The binder covered a surface formed by two helices and the neighbouring loops of methylated-DNA--[protein]-cysteine S-methyltransferase, a DNA repair protein, from Gammaproteobacteria incertae sedis. All structures and binding effects described here were predicted by computation, not measured in a laboratory.

Target sequence: MSAHSNYQAIIASPLGPLGIVSRNEALCRIDFLPEDTALSPPADAAARRAAAQLRRYFGEPGWSFSLPLRPAGTPFQQSVWRQLQQIPAGQTRSYGHIARALDSGPRAVGNACRANPLPIVIPCHRVVAANGPGGYAGRTEGRNMEIKRWLLAHEGIAP

Starting minibinder, 85 residues: MPRFTVVYELDSGGRVTLRSDRSDDDDPDAFALARRFRDRRTGRRYYFMVWRPPDPDDDEDEFRLNVTVREGGRYRRSEYRVRAR

A model of the two together, with the target as the first chain:
């Protein structure tokens, strides 16, 4: 298992170890890592700032991140991720709401949310199915749903 | 950084321990211990984090233990003050 490829920090969290990738003074990726992954201290200032703010968020769910971000993605993915960053802790938006703001559809928004390289900091967990039978079901069931439910509950939102 | 042990008693009577046996680096605000635990007797899932708030309520030996418990799709939260040593 390749748990250590290019992480600038691996920190403890209630959701298991988090791998932090930073480059050029900006945060690029956060990965949820296996439970037995060895922790490692931040190797640069961007990773140190990200680690500190993630710990603050896990202690205080209303914490607003203030970090330079550089998530790789298509222009559409970037536009979705910018919309997500506007959703405050403790609130949610539907996939349809985001889709209407971008003149797109809920499935395309869902795909962009799944491609989010910066979970927690870019709060894809705050986008939920609105109404209707079945809601969205996809390849991120199970593991990602447990993480999503935990983050919503942490922010005071019934999952 | 202080050596730290917290023992949490589960509702079922079992125990979960969070322990740090070594000093942190020079950043005391980076301290955190975290663990997940599933109590198979009850089906409850526990999410633990011990952390030190960076702001000065000024007791540098005082930490917080956050406990989230999941059962049947419901979550409850507790926060405890704990002291090093």

At the outset, the binder's strands lay across the target's Ala12–Pro14 loop, the helix bearing Arg55 and Phe58, and the helix bearing Glu146 and Trp150. Each design was built on the baseline, the best sequence up to that point.

## Design 1

Asp25Glu + Ala34Tyr probably left the binder holding the target much less tightly. Loop position 25 had no lasting contact either way. On strand 3, Tyr34 kept alanine's contacts with the target's Ala12 and Ser13 and also reached Pro14, while the binder's Tyr47 and Met49 lost that proline. The large ring may have crowded out its neighbours.

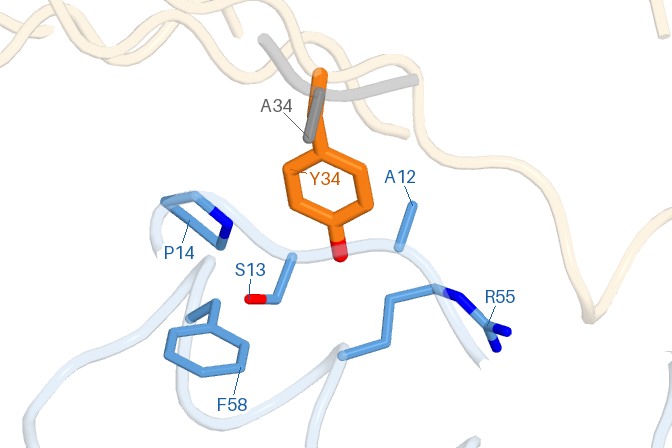
Ala34Tyr beside target Ala12, Ser13 and Pro14, with the old side chain gray, the new one orange and target residues blue. Here and below, any dashes link polar atoms that lie close in one sampled model; the description keeps to bonds found in a majority of the models.

## Design 2

The binder received Met49Phe + Arg52Pro + Thr68Ile, and predicted binding was severely impaired. Met49 on strand 4 had rested against the target's Pro14, Arg55 and Phe58, Thr68 on strand 5 had grazed Trp150, and Arg52 had no stable partner. The variant could not be placed reliably. Proline may have distorted the loop, but no change was isolated.

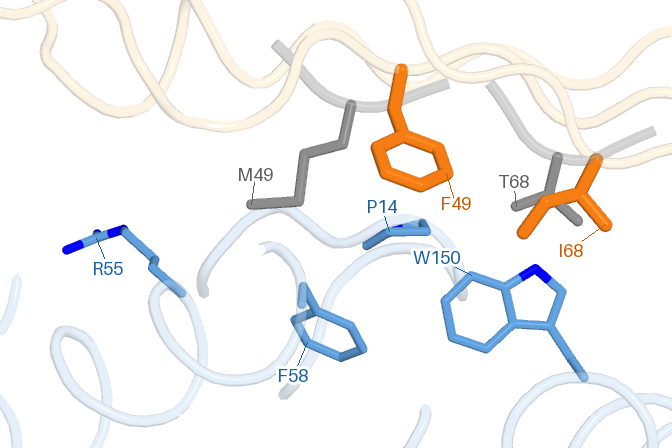
Met49Phe and Thr68Ile with target Pro14, Arg55, Phe58 and Trp150.

## Design 3

Relative to the baseline, Ala32Gly + Ala34Met + Arg36Trp was predicted to strongly disfavor the complex. No dependable pose emerged. Glycine removed the methyl group beside the target's Arg55, methionine added bulk facing Ala12 and Ser13, and tryptophan could not reproduce Arg36's salt bridge to Glu35. Any of these could have contributed.

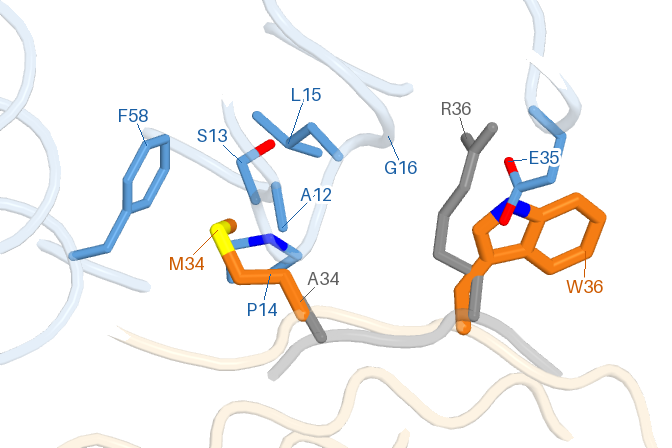
Arg36Trp and Ala34Met laid onto the earlier pose, near target Ala12, Ser13, Pro14 and Glu35.

## Design 4

Ala32Ser + Met49Phe seemed to help binding in the model, and this design became the baseline. Ser32 stayed against the target's Arg55. Phe49 kept methionine's contacts with Pro14, Arg55 and Phe58 and added Gly59. A rigid aromatic ring plausibly filled this largely nonpolar patch better, although serine's share is unknown. Phe49 alone was therefore unlikely to explain design 2.

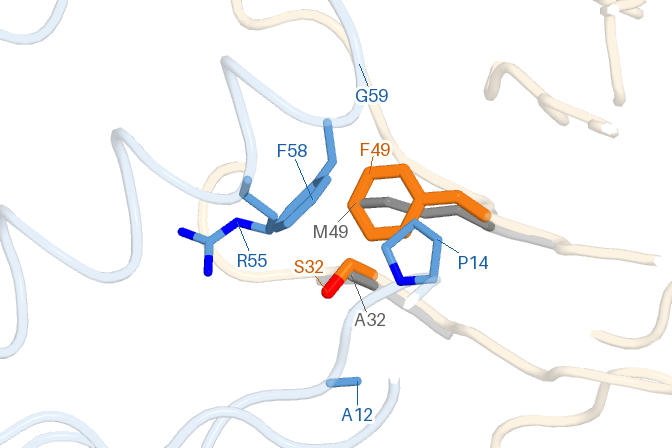
Met49Phe and Ala32Ser with target Pro14, Arg55, Phe58 and Gly59.

## Design 5

With Phe31Ile + Pro54Ala + Arg77Pro, predicted affinity fell steeply. The binder's Phe31 had only brushed the target's Arg55, while Pro54 had leaned on Arg56 and Arg77 on His154. The new arrangement was uncertain. Proline lacks a backbone amide hydrogen and may have disrupted strand 6.

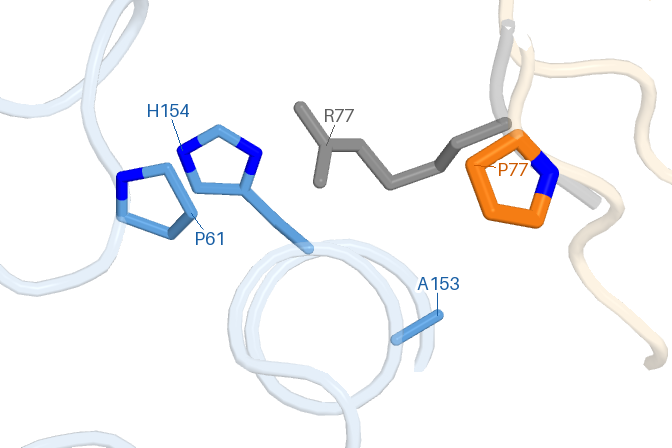
Arg77Pro laid onto the earlier pose, near target Pro61, Ala153 and His154.

## Design 6

Asp29Ser + Phe49Gly + Tyr75Glu probably weakened binding greatly. The binder's Asp29 had hydrogen-bonded through its backbone to the target's Arg55. Glycine deleted the ring beside Pro14 and Phe58, and glutamate replaced the strand 6 ring lying against Arg149, Trp150, Ala153 and Pro159. Losing so much nonpolar surface could explain why no convincing pose remained.

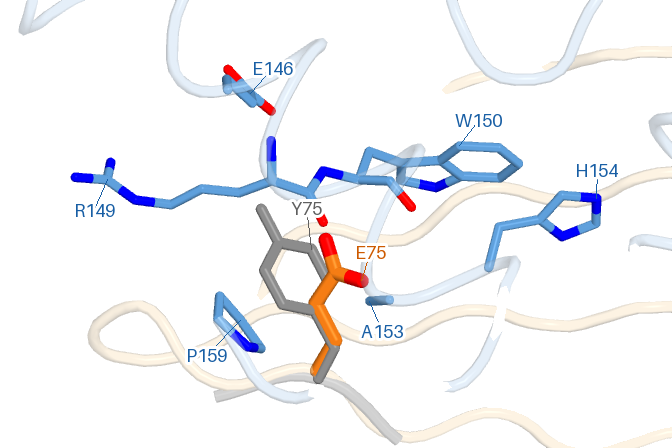
Tyr75Glu laid onto the earlier pose, near target Arg149, Trp150, Ala153 and Pro159.

## Design 7

Next came Ala30Asp + Phe49Tyr + Pro54Asp, and a large computed loss of binding followed. Tyr49 hydrogen-bonded to the backbone of the target's Arg55 but lost Gly59. Asp54 gained a salt bridge to Arg56 and a backbone hydrogen bond to Glu60. Position 30 lost its light touch on Arg55, and the binder's Asp29 its bond there. The new polar contacts may not have repaid the cost of shedding water.

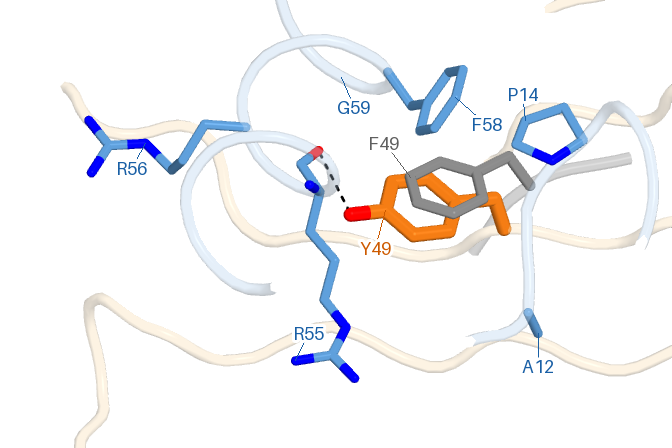
Phe49Tyr with target Pro14, Arg55, Phe58 and Gly59.

## Design 8

Against the baseline, Phe31Trp + Arg36Lys + Arg77Ile appeared to make the modelled complex far less favorable. Trp31 found no lasting partner. Lys36 kept the salt bridge to the target's Glu35 but lost Pro14 and Leu15, while Ile77 added Ala153 to the His154 contact. The binder's Phe49 lost Gly59 and its Tyr75 lost Pro159, suggesting that both rings sat less well.

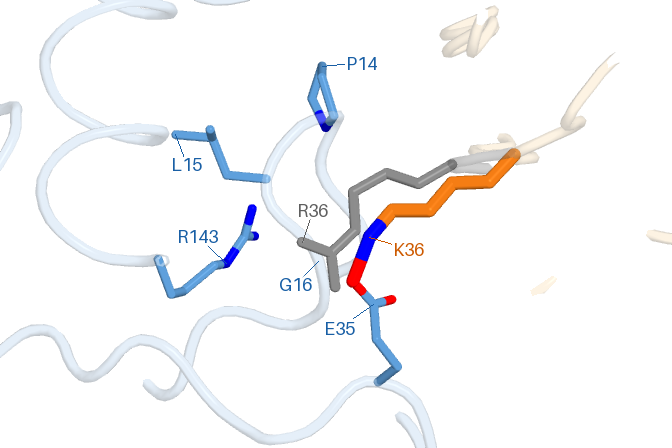
Arg36Lys with target Pro14, Leu15, Glu35 and Arg143.

## Design 9

Asp24Phe + Trp51Leu seemed to hurt predicted binding badly. Loop position 24 had no regular contact before or after. On strand 4, Trp51 had covered the target's Gly59 and Glu60, whereas leucine reached only Gly59, and the binder adopted a different pose. Glycine leaves backbone exposed, which a broad, flat indole probably covered better.

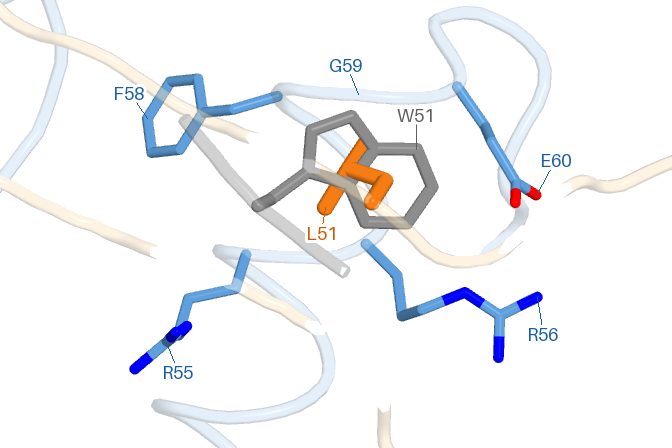
Trp51Leu with target Arg56, Gly59 and Glu60.

## Design 10

With Trp51Leu + Thr68Ile, expected affinity dropped sharply, and the binder had no well-defined placement. The indole over the target's Gly59 and Glu60 was gone again, and isoleucine replaced the threonine touching Trp150. Each change had now appeared in two poor designs, though never alone.

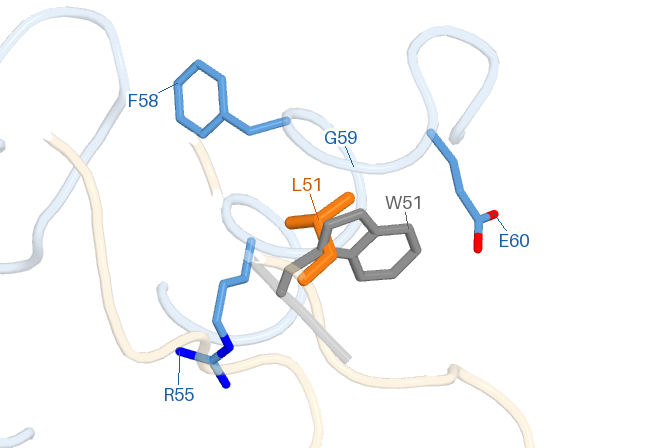
Trp51Leu laid onto the earlier pose, near target Gly59 and Glu60.

## Design 11

Phe31Ile + Tyr75Asn most likely left a much weaker binder, and its modelled position was unreliable. Phe31 had made little contact, whereas Tyr75 had spanned the target's Arg149, Trp150, Ala153 and Pro159. Short, polar asparagine could hardly cover that surface, making it the likelier cause, though Ile31 had also appeared in design 5.

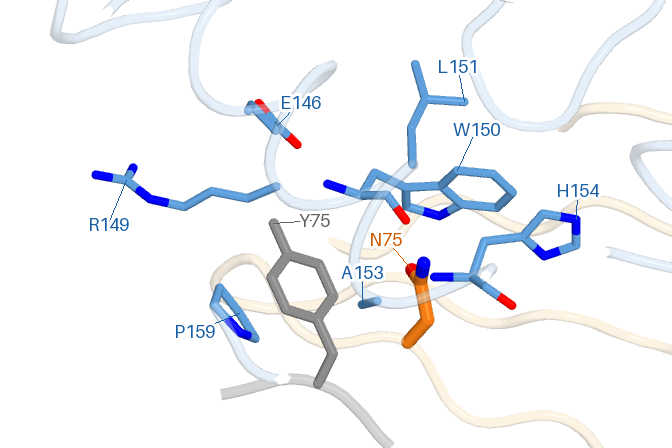
Tyr75Asn laid onto the earlier pose, near target Arg149, Trp150, Ala153 and Pro159.

## Design 12

The changes were Ser32Met + Arg77Phe, and the predicted result was a major impairment. Met32 kept the target's Arg55 and added Ile11 and Ala12, while Phe77 kept His154 and added Ala153. These contacts did not explain the loss.

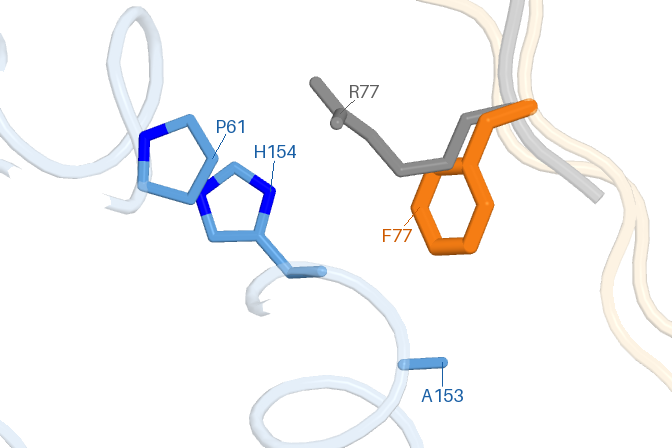
Arg77Phe with target Pro61, Ala153 and His154.

## Design 13

Compared with the baseline, Asp24Phe + Arg45Ile + Thr68Met was predicted to favor the complex, and all three were carried forward. Phe24 still had no steady partner, and Ile45 gave up a salt bridge to the target's Glu146. Met68 extended from Trp150 to Ala153 and His154. Its long, flexible side chain may have followed the helix better than branched threonine or isoleucine. The gain came despite the binder's Arg36 leaving Pro14 and Leu15, and its Asp29 leaving Arg55.

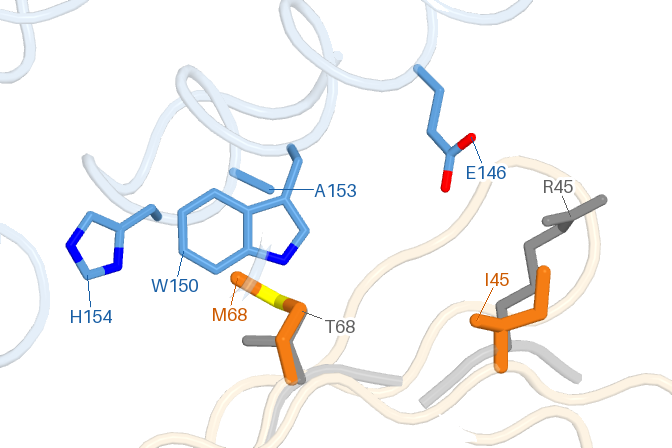
Thr68Met and Arg45Ile with target Glu146, Trp150, Ala153 and His154.

## Design 14

Phe31Leu + Leu33Ala appeared to improve computed binding, giving a new baseline. Neither new side chain, in the loop or on strand 3, held a target contact, and the binder's Ser32 left Arg55. However, its Asp21 now met the target's Leu39, and its Phe24 met Ser40 and Pro41. The smaller side chains may have let that loop settle against the target.

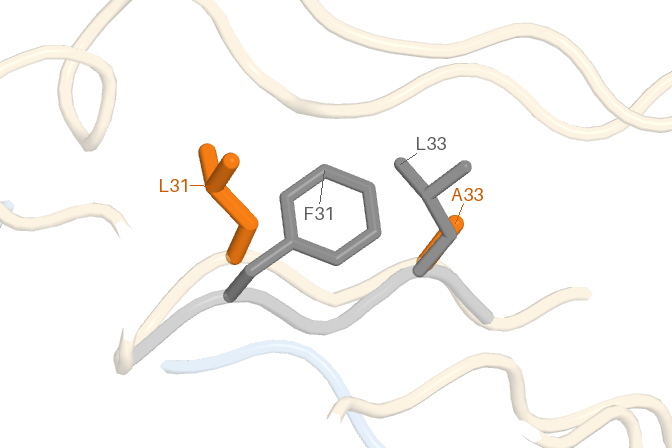
Phe31Leu and Leu33Ala, with no target residue close enough to be drawn.

## Design 15

With Ala30Gly + Trp51Thr + Pro54Asp, modelled affinity fell a long way and the pose shifted. Gly30 lost a faint contact with the target's Arg55. Thr51 kept only Gly59, where tryptophan had also covered Arg56 and Glu60. Asp54 lost proline's contact with Arg56 and lay near the like-charged Glu60. Reduced coverage and repulsion may both have mattered, and the binder's Asp21 and Phe24 also left Leu39.

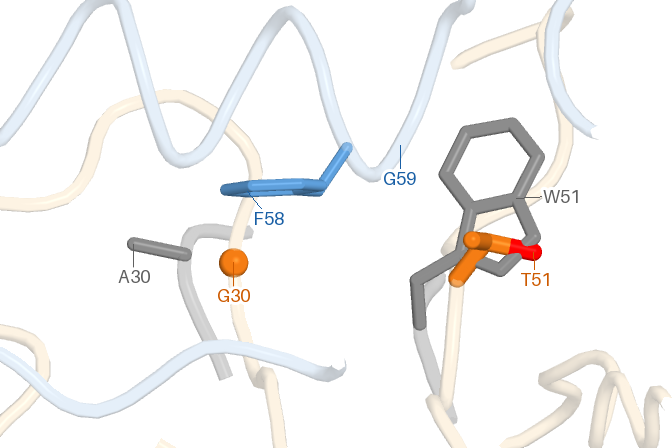
Trp51Thr and Ala30Gly near target Phe58 and Gly59, with the old binder laid onto the new pose.

## Design 16

Asp27Ser + Arg77Tyr probably loosened binding greatly. In the baseline, the binder's Asp27 formed a salt bridge with the target's Arg48, and its Arg77 now touched Pro61 and hydrogen-bonded to the Gly59 backbone. Neither replacement kept a partner. The pose shifted, with the binder's Trp51 losing Arg56 and Glu60 and its Asn66 losing Gly59, so the charged residues may have helped hold it in register.

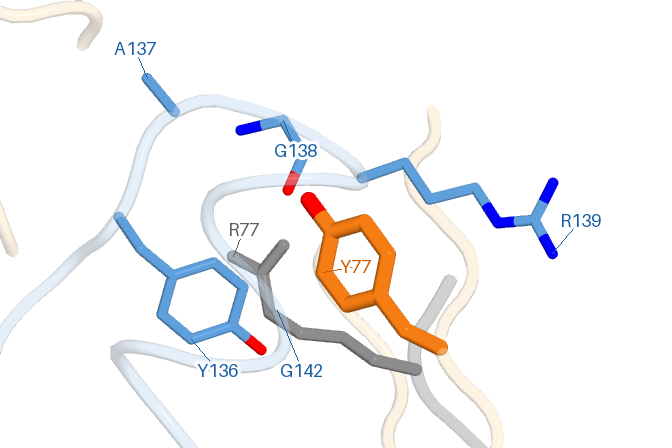
Arg77Tyr with target Tyr136, Ala137, Gly138 and Arg139, with the old binder laid onto the new pose.

## The resulting binder

Design 14 was the best overall, with a confidently modelled interface and far better predicted binding than the start. It carried Asp24Phe + Phe31Leu + Ala32Ser + Leu33Ala + Arg45Ile + Met49Phe + Thr68Met.

Final sequence: MPRFTVVYELDSGGRVTLRSDRSFDDDPDALSAARRFRDRRTGRIYYFFVWRPPDPDDDEDEFRLNVMVREGGRYRRSEYRVRAR

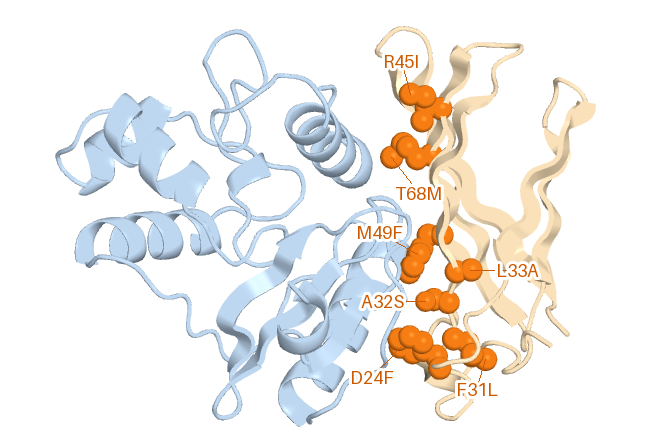
The final complex, with the target pale blue, the binder pale orange and side chains that differ from the start as orange spheres.

## What this target wants

The predictions favored broad aromatic and nonpolar coverage of both helices. On one side, the binder's Phe49 sat against the target's Pro14, Arg55, Phe58 and Gly59, with Trp51 and Pro54 covering the helix end around Arg56. On the other, the binder's Tyr47, Met68 and Tyr75 surrounded the target's Trp150, while Phe24 extended the interface to Leu39–Pro41.

The favored polar contacts joined binder Asp27 to target Arg48, Arg36 and Tyr47 to Glu146, and Asn66 and Arg77 to the backbone around Gly59. The Arg45 salt bridge appeared dispensable.

The predictions argued against bulk at binder positions 32 and 34, glycine or tyrosine at 49, smaller residues at 51, isoleucine at 68, short polar residues at 75, and replacing Pro54 or Arg77. Because changes always came in groups, these preferences remain inferences, and extra contacts alone did not ensure better predicted binding.